Nanobody design against the anti-sigma factor antagonist from Bacteroidota bacterium

Sequence of the target, the anti-sigma factor antagonist: MISISRINKAYILSFPDTSRFDIVLSKELEEQINQFTENGSCRIVLNLKGIHFIDSKGFAMLVRVAKMAEEKKYSFEICNVSEEVKELINIMDFNDVLKVFSERLVAPY

Starting nanobody, numbered sequentially along the chain: DVQLVESGGGLVQPGGSLRLSCAASGRSVSTLVMGWFRQAPGKAREFVVAILTDGDTIDAVSLEGRFTISRDNAKNTVYLQINSLRPEDTAVYYCASREASEIKYYTLESDFDYWGQGTLVTVSS

The two are predicted to dock like this:
Amino acid sequence: MISISRINKAYILSFPDTSRFDIVLSKELEEQINQFTENGSCRIVLNLKGIHFIDSKGFAMLVRVAKMAEEKKYSFEICNVSEEVKELINIMDFNDVLKVFSERLVAPY
Amino acid sequence: DVQLVESGGGLVQPGGSLRLSCAASGRSVSTLVMGWFRQAPGKAREFVVAILTDGDTIDAVSLEGRFTISRDNAKNTVYLQINSLRPEDTAVYYCASREASEIKYYTLESDFDYWGQGTLVTVSS
């Protein structure tokens, strides 16, 4: 289940009930993001707190969303990436995935 | 070191309004992130709203802006204003708090350290 919250004009997408970012969650998330961004000019924050695994379909979705954010000129940021997910990113060694996480990650404080 | 006590719950009619209170002790609410969660029968506890130390607020989009948090520093109390009540708003409402940090996205149950006992709101069908 995706929790959607708002602070100012940013939408924060969180996953309170799951630790896995699989194809089912990916499809639901992509649909939600597309609905919020139909007009552009918004900020999306993907809060990965609690997510300890992302499969290849999940990573592919994140690449598509990042590409769409560039095309439609909306802000797309990712935060709270776990050490397990960071390890998966490095093991998979996909340039498009590495680019997303290098460019979109907001440093946690 | 923070204690939170909710009050103001009760039976209300659909379409009505209700204000819940959360009295804090141990720390000033002006130095804390304060939030409200709710738990409907048979469901997981879910985020409703929060207020940051700078006064910015976070609200759950699914609640359609019907829920507003405010803070009264003199009384060391936060409030939850619930408008346009619906039967699905029936739940135990919990006040929660945590220390501020640089990351402002406090929307998960695990983000909050101190919890009240809850107050029951029942919206008649």

The structures and effects described here are plausible predictions from a structural model, and none has been checked by experiment.

Trial 1 changes I to L at position 103 and L to P at position 108, both in the binder's CDR3, and is predicted to impair binding severely. Originally, I103 rests on target P108, and L108 on target P16 and K49. The variant cannot be placed reliably. Proline may distort the loop, though its effect is not isolated.

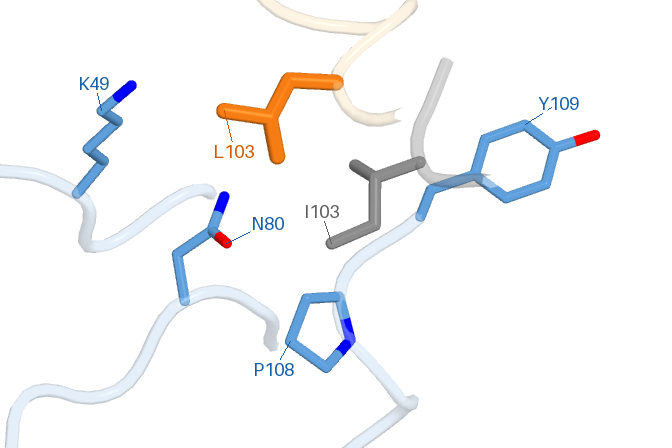
I to L at position 103 beside target K49, N80 and P108, with the old side chain gray, the new one orange and target residues blue. Dashes in these pictures mark polar contacts in a single prediction; only those that persist from model to model count as bonds in the text.

Trial 2 combines E to D at position 102, Y to I at position 105 and D to Y at position 111. It underperforms badly in silico. In the parent sequence, these CDR3 residues respectively touch target Y109, cover a hydrophobic patch (target I7, I12, V45 and C79) and form a salt bridge with target K49. No convincing complex emerges, and any of the substitutions could be responsible.

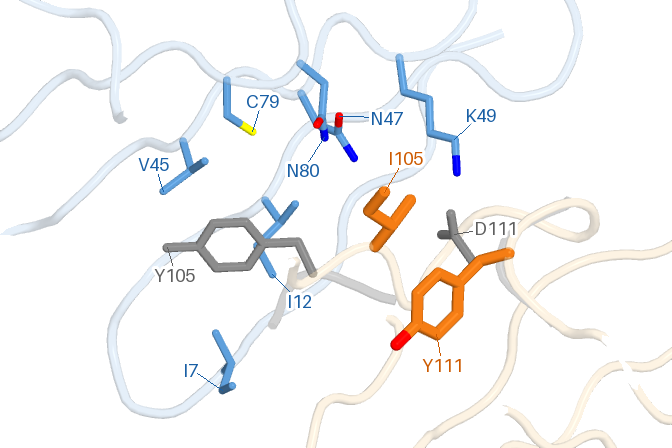
Y to I at position 105 and D to Y at position 111, laid onto the earlier pose near target I7, I12 and K49.

Trial 3 makes I to V at position 58 and D to T at position 59 in CDR2, leaving expected affinity about the same. Valine still contacts target I7. Threonine gives up the salt bridge and packing with target R6 but keeps the backbone hydrogen bond. Binder E64 now pairs with R6, which may compensate.

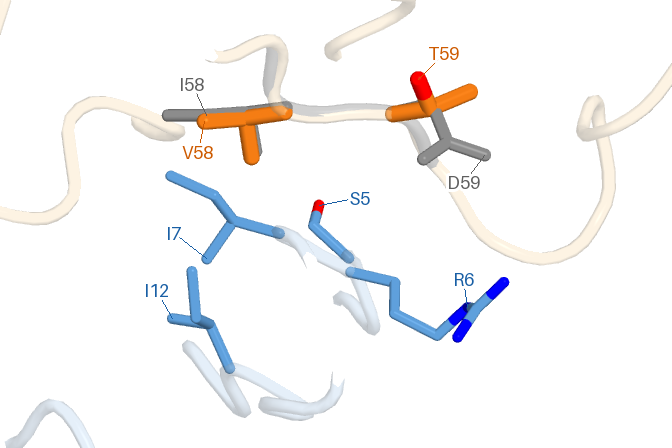
I to V at position 58 and D to T at position 59, with target R6 and I7.

Trial 4 introduces L to V at position 52, I to D at position 103 and L to K at position 108, and is expected to reduce affinity. None of the new residues holds a stable contact, suggesting that these charges replace the CDR3 packing on target prolines poorly. The binder shifts, gaining hydrogen bonds to target N8 but losing the backbone bond between its framework V61 and target I4.

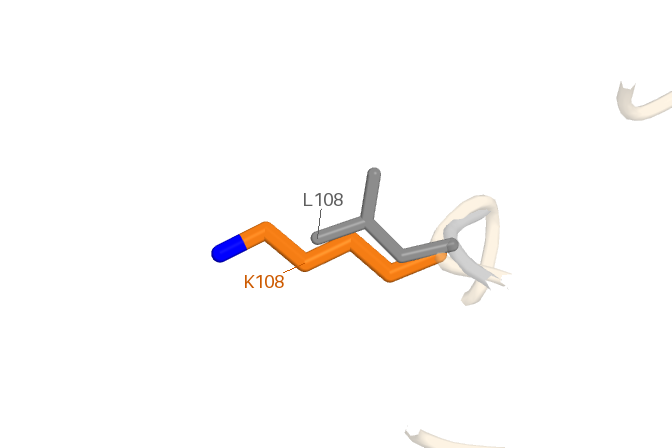
L to K at position 108, with the old binder laid onto the new pose and no target residue near enough to draw.

Trial 5, I to H at position 58, is predicted to impair binding greatly. Isoleucine lies against target I7, whereas the histidine variant has no dependable binding mode. A rigid, polar ring may fit poorly against this target strand.

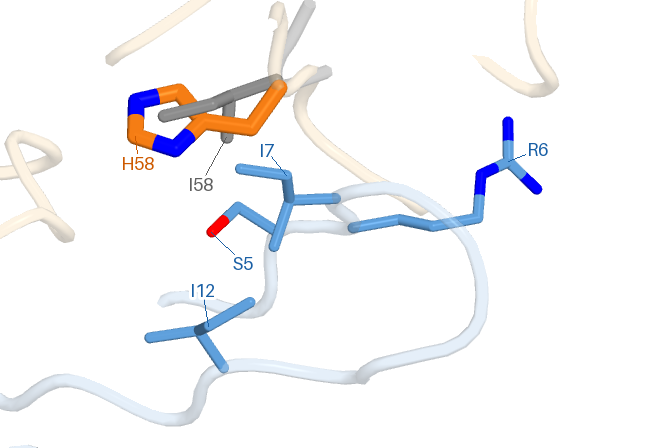
I to H at position 58, near target S5, I7 and I12.

Trial 6 changes Y to K at position 105, and expected affinity falls sharply. Tyrosine covers target I7, I12, V45 and C79, while lysine leaves the binder's placement uncertain. The likely cost is exchanging a broad ring for a charge on a hydrophobic surface.

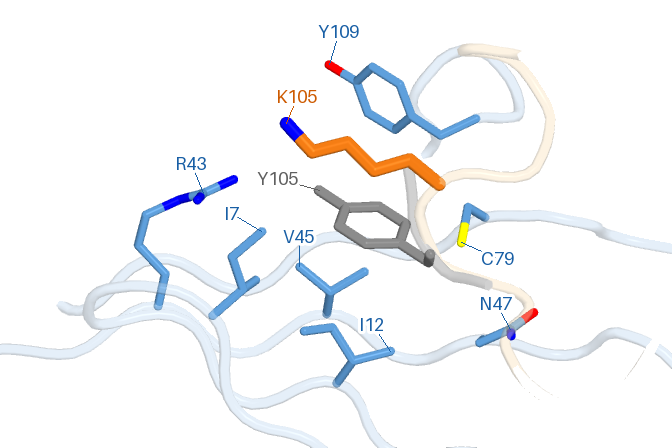
Y to K at position 105, with target I7, I12, V45 and C79.

Trial 7 pairs E to T at position 102 with D to G at position 111 and strongly underperforms in silico. The old residues contact target Y109 and K49, respectively, and the variant yields no reliable complex. Glycine cannot supply the salt bridge and may loosen CDR3, but threonine could also contribute.

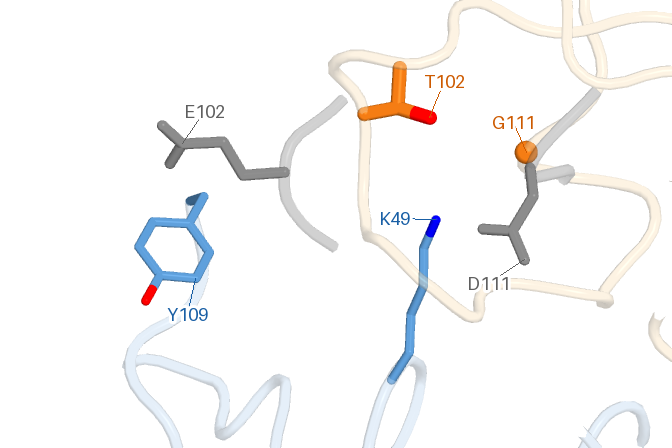
E to T at position 102 and D to G at position 111, laid onto the earlier pose beside target K49 and Y109.

Trial 8 makes D to E at position 59 and I to E at position 103. The pair is predicted to improve binding, and the variant replaces the starting design as the parent sequence. E59 keeps only the backbone hydrogen bond to target R6, while E103 rests on target P108 as isoleucine does. These contacts do not explain the gain.

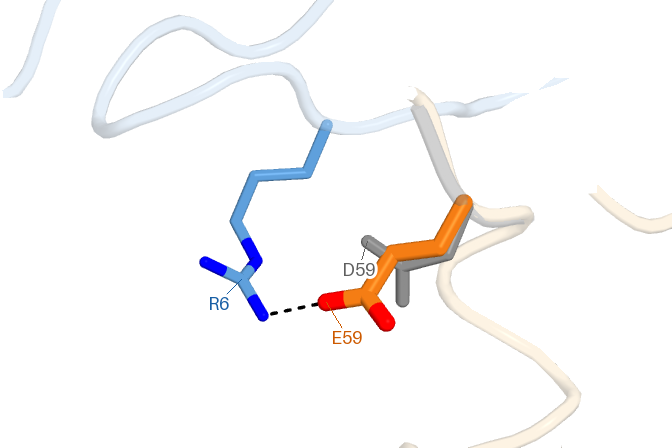
D to E at position 59, beside target R6.

Trial 9, T to V at position 57 with I to Q at position 58, performs on a par with the parent sequence in silico and is not kept. Position 57 only grazes the target either way. Glutamine retains contact with target I7 and adds packing and a hydrogen bond to target S5, which binder F47 also meets. Extra contacts bring no net benefit here.

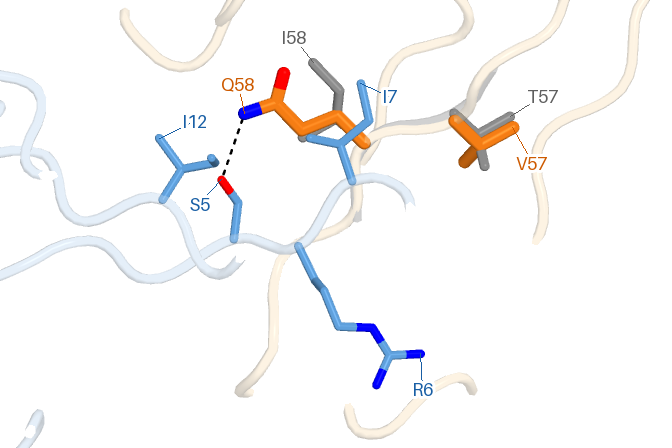
I to Q at position 58 and T to V at position 57, with target S5, R6 and I7.

Trial 10 combines D to T at position 56, I to Q at position 58 and T to S at position 107. It is expected to enhance affinity and becomes the parent sequence. Q58 again bonds to target S5, while binder F47 and K104 gain packing on target S5 and P108, respectively. T56 stays against target I7 without aspartate's hydrogen bond to target N8, and S107 only brushes target S14, to which threonine bonds. Since Q58 also appears in the neutral trial 9, it cannot take sole credit.

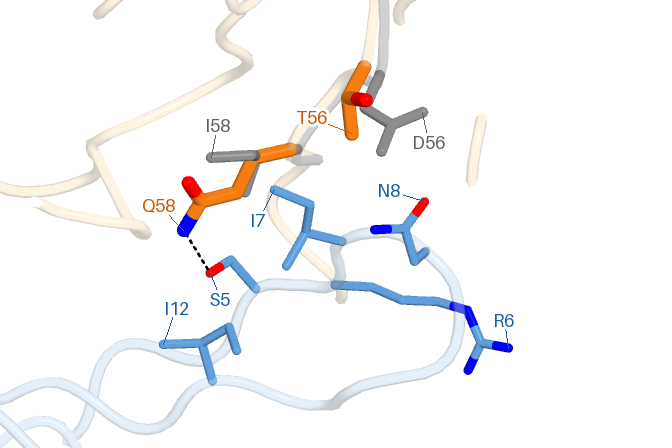
I to Q at position 58 and D to T at position 56, near target S5, I7 and N8.

Trial 11 changes T to S at position 57, Q to V at position 58 and E to R at position 102, and underperforms in silico. Position 57 stays peripheral, R102 reaches target Y109, and binder K104 trades packing on target P108 for a backbone hydrogen bond. Valine keeps target I7 but loses target S5, which may outweigh the new contacts.

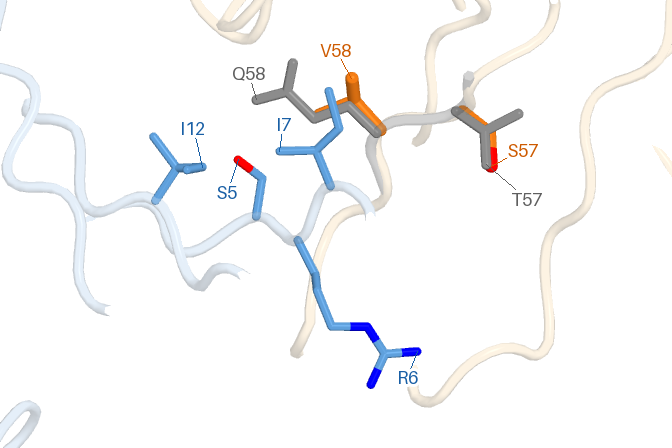
Q to V at position 58 and T to S at position 57, beside target S5, R6 and I7.

Trial 12 brings T to V at position 56, E to I at position 103 and D to S at position 111. A large reduction in affinity is expected. In the parent sequence, T56 touches target I7, E103 skims target K49 and P108, and D111 pairs with K49. The variant's structure is too uncertain to show which change matters.

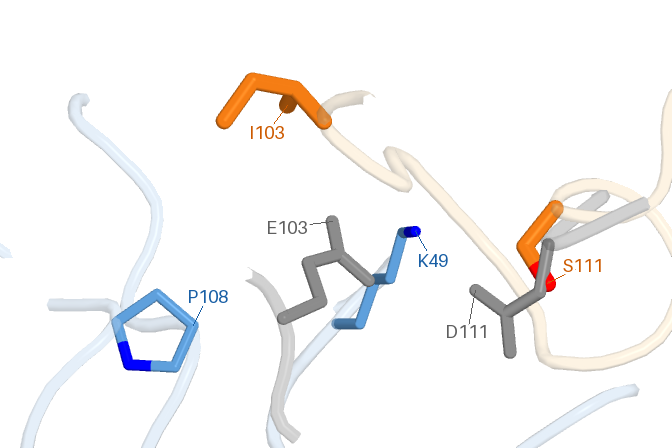
E to I at position 103 and D to S at position 111, laid onto the earlier pose near target K49 and P108.

Trial 13, L to G at position 52 with E to D at position 103, is predicted to impair binding. D103 forms a salt bridge with target K49 and lies against target P108. However, glycine loses leucine's contact with target I7, and binder K104 loses its packing on target P108. The lost packing may cost more than the charge pair returns.

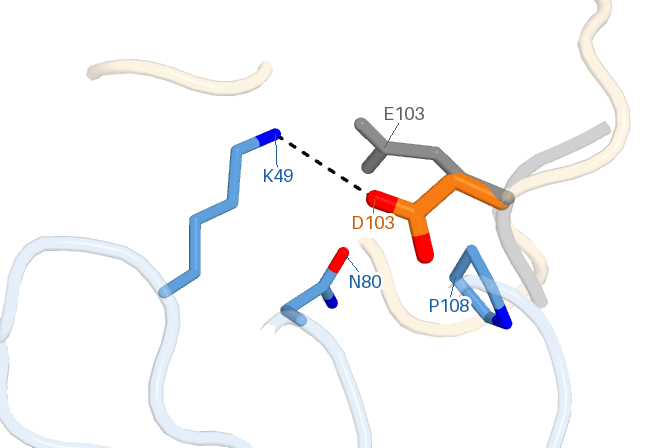
E to D at position 103, with target K49, N80 and P108.

Trial 14 makes Y to F at position 105 and D to W at position 111, and underperforms by a wide margin in silico. Phenylalanine removes only the hydroxyl from the ring on the target's hydrophobic patch, while tryptophan puts bulk in place of the partner of target K49. With no trustworthy complex and both substitutions present, this does not establish that the hydroxyl is needed.

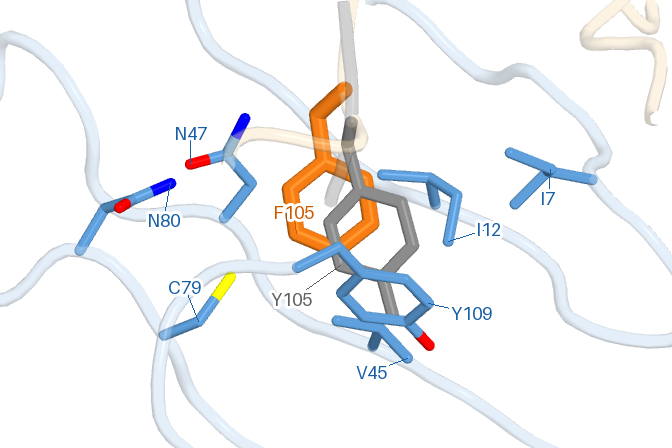
Y to F at position 105, near target I7, I12, V45 and C79.

Trial 15 changes Q to I at position 58 and K to D at position 104, and is expected to reduce affinity greatly. Isoleucine holds target I7 but loses target S5. Aspartate loses both lysine's hydrogen bond to the backbone of target A107 and its packing on target P108. Both CDR2 and CDR3 give up contacts, so either could account for the drop.

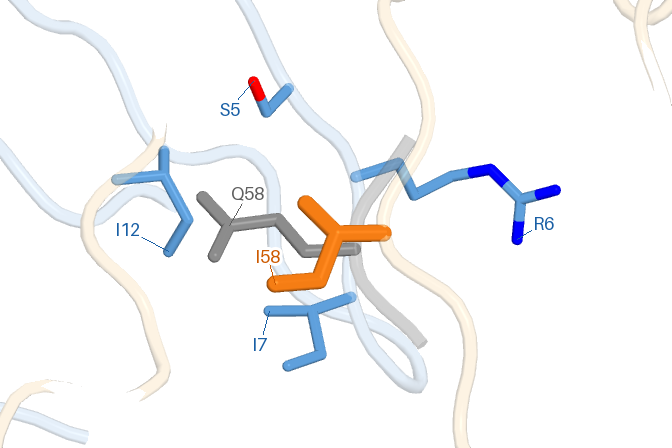
Q to I at position 58, beside target S5 and I7.

Trial 16, D to E at position 111, is predicted to impair binding severely. The charge is unchanged, yet the salt bridge with target K49 becomes simple packing, and binder K104 no longer rests on target P108. The extra methylene probably misplaces the carboxylate and disturbs the loop.

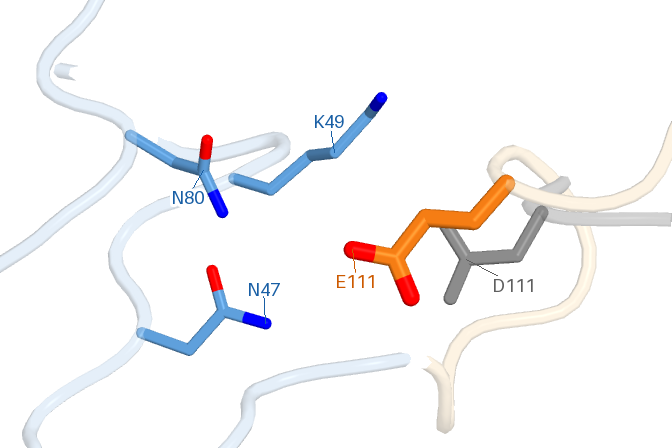
D to E at position 111, with target N47, K49 and N80.

Trial 17, D to N at position 111, outperforms the parent sequence in silico and is carried forward. Asparagine loses the salt bridge and only grazes target K49. In this design, binder E103 pairs with K49 and hydrogen-bonds to target N80. Aspartate-like size and shape may therefore matter more than charge at position 111, at least with E103 available.

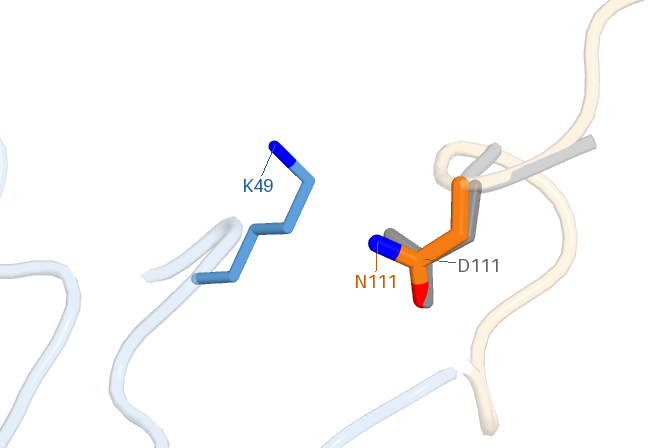
D to N at position 111, beside target K49.

Trial 18 pairs E to W at position 59 with Y to W at position 105, and expected affinity drops steeply. E59 bonds to target R6 through its backbone and Y105 covers the hydrophobic patch, but the variant finds no reliable placement. Tryptophan may be too large at either site.

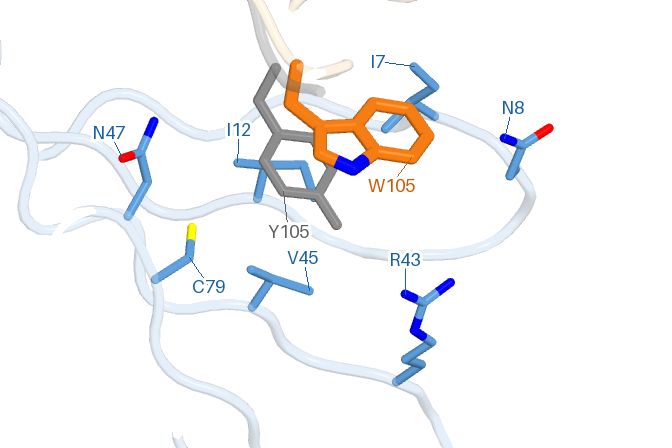
Y to W at position 105, laid onto the earlier pose near target I7, I12, V45 and C79.

Trial 19 combines Q to E at position 58, Y to I at position 105 and S to Y at position 107, and underperforms heavily in silico. It adds charge beside target S5, removes the ring from the hydrophobic patch and enlarges a small hydrogen-bonding partner of target S14. No credible complex results, and the effects cannot be separated.

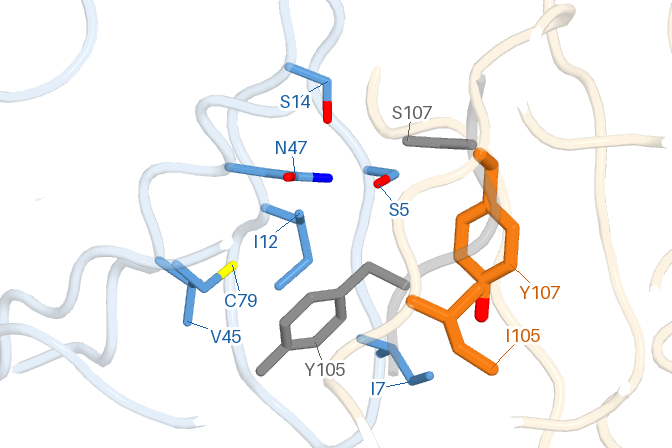
Y to I at position 105 and S to Y at position 107, laid onto the earlier pose with target I7, I12 and S14.

The best design comes from trial 17 and is predicted to bind far better than the start. It carries T56, Q58, E59, E103, S107 and N111: DVQLVESGGGLVQPGGSLRLSCAASGRSVSTLVMGWFRQAPGKAREFVVAILTDGTTQEAVSLEGRFTISRDNAKNTVYLQINSLRPEDTAVYYCASREASEEKYYSLESNFDYWGQGTLVTVSS

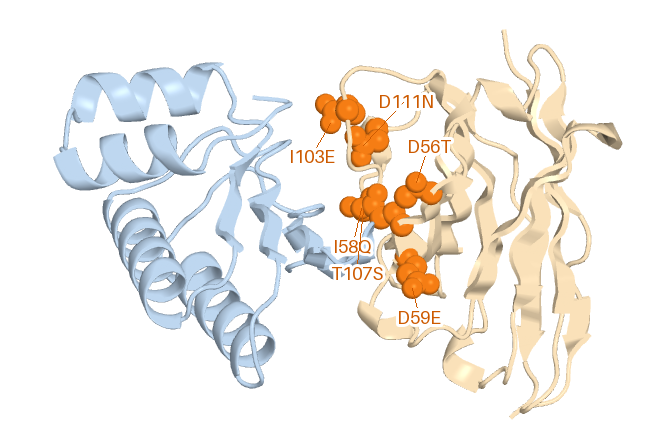
The whole final complex, with the target pale blue, the binder pale orange and side chains that differ from the start as orange spheres.

The predictions favor a binder that covers target I7, I12, V45 and C79 with tyrosine at position 105, and makes backbone hydrogen bonds from positions 59 and 61 to target R6 and I4. Binder L52, T56 and Q58 gather around target I7, with glutamine also bonding to target S5. In CDR3, the favored combination has E103 for target K49 and N80, K104 for target A107 and P108, a small hydroxyl side chain at 107 for target S14, and hydrophobic L108 for target P16 and K49. Binder position 111 does best with asparagine, followed by aspartate.

Single substitutions argue against histidine at binder position 58, lysine at 105 and glutamate at 111. Less directly, combined substitutions argue against other replacements at 105, bulky or very small residues at 111, shorter side chains at 52, aspartate at 104, and proline or lysine at 108.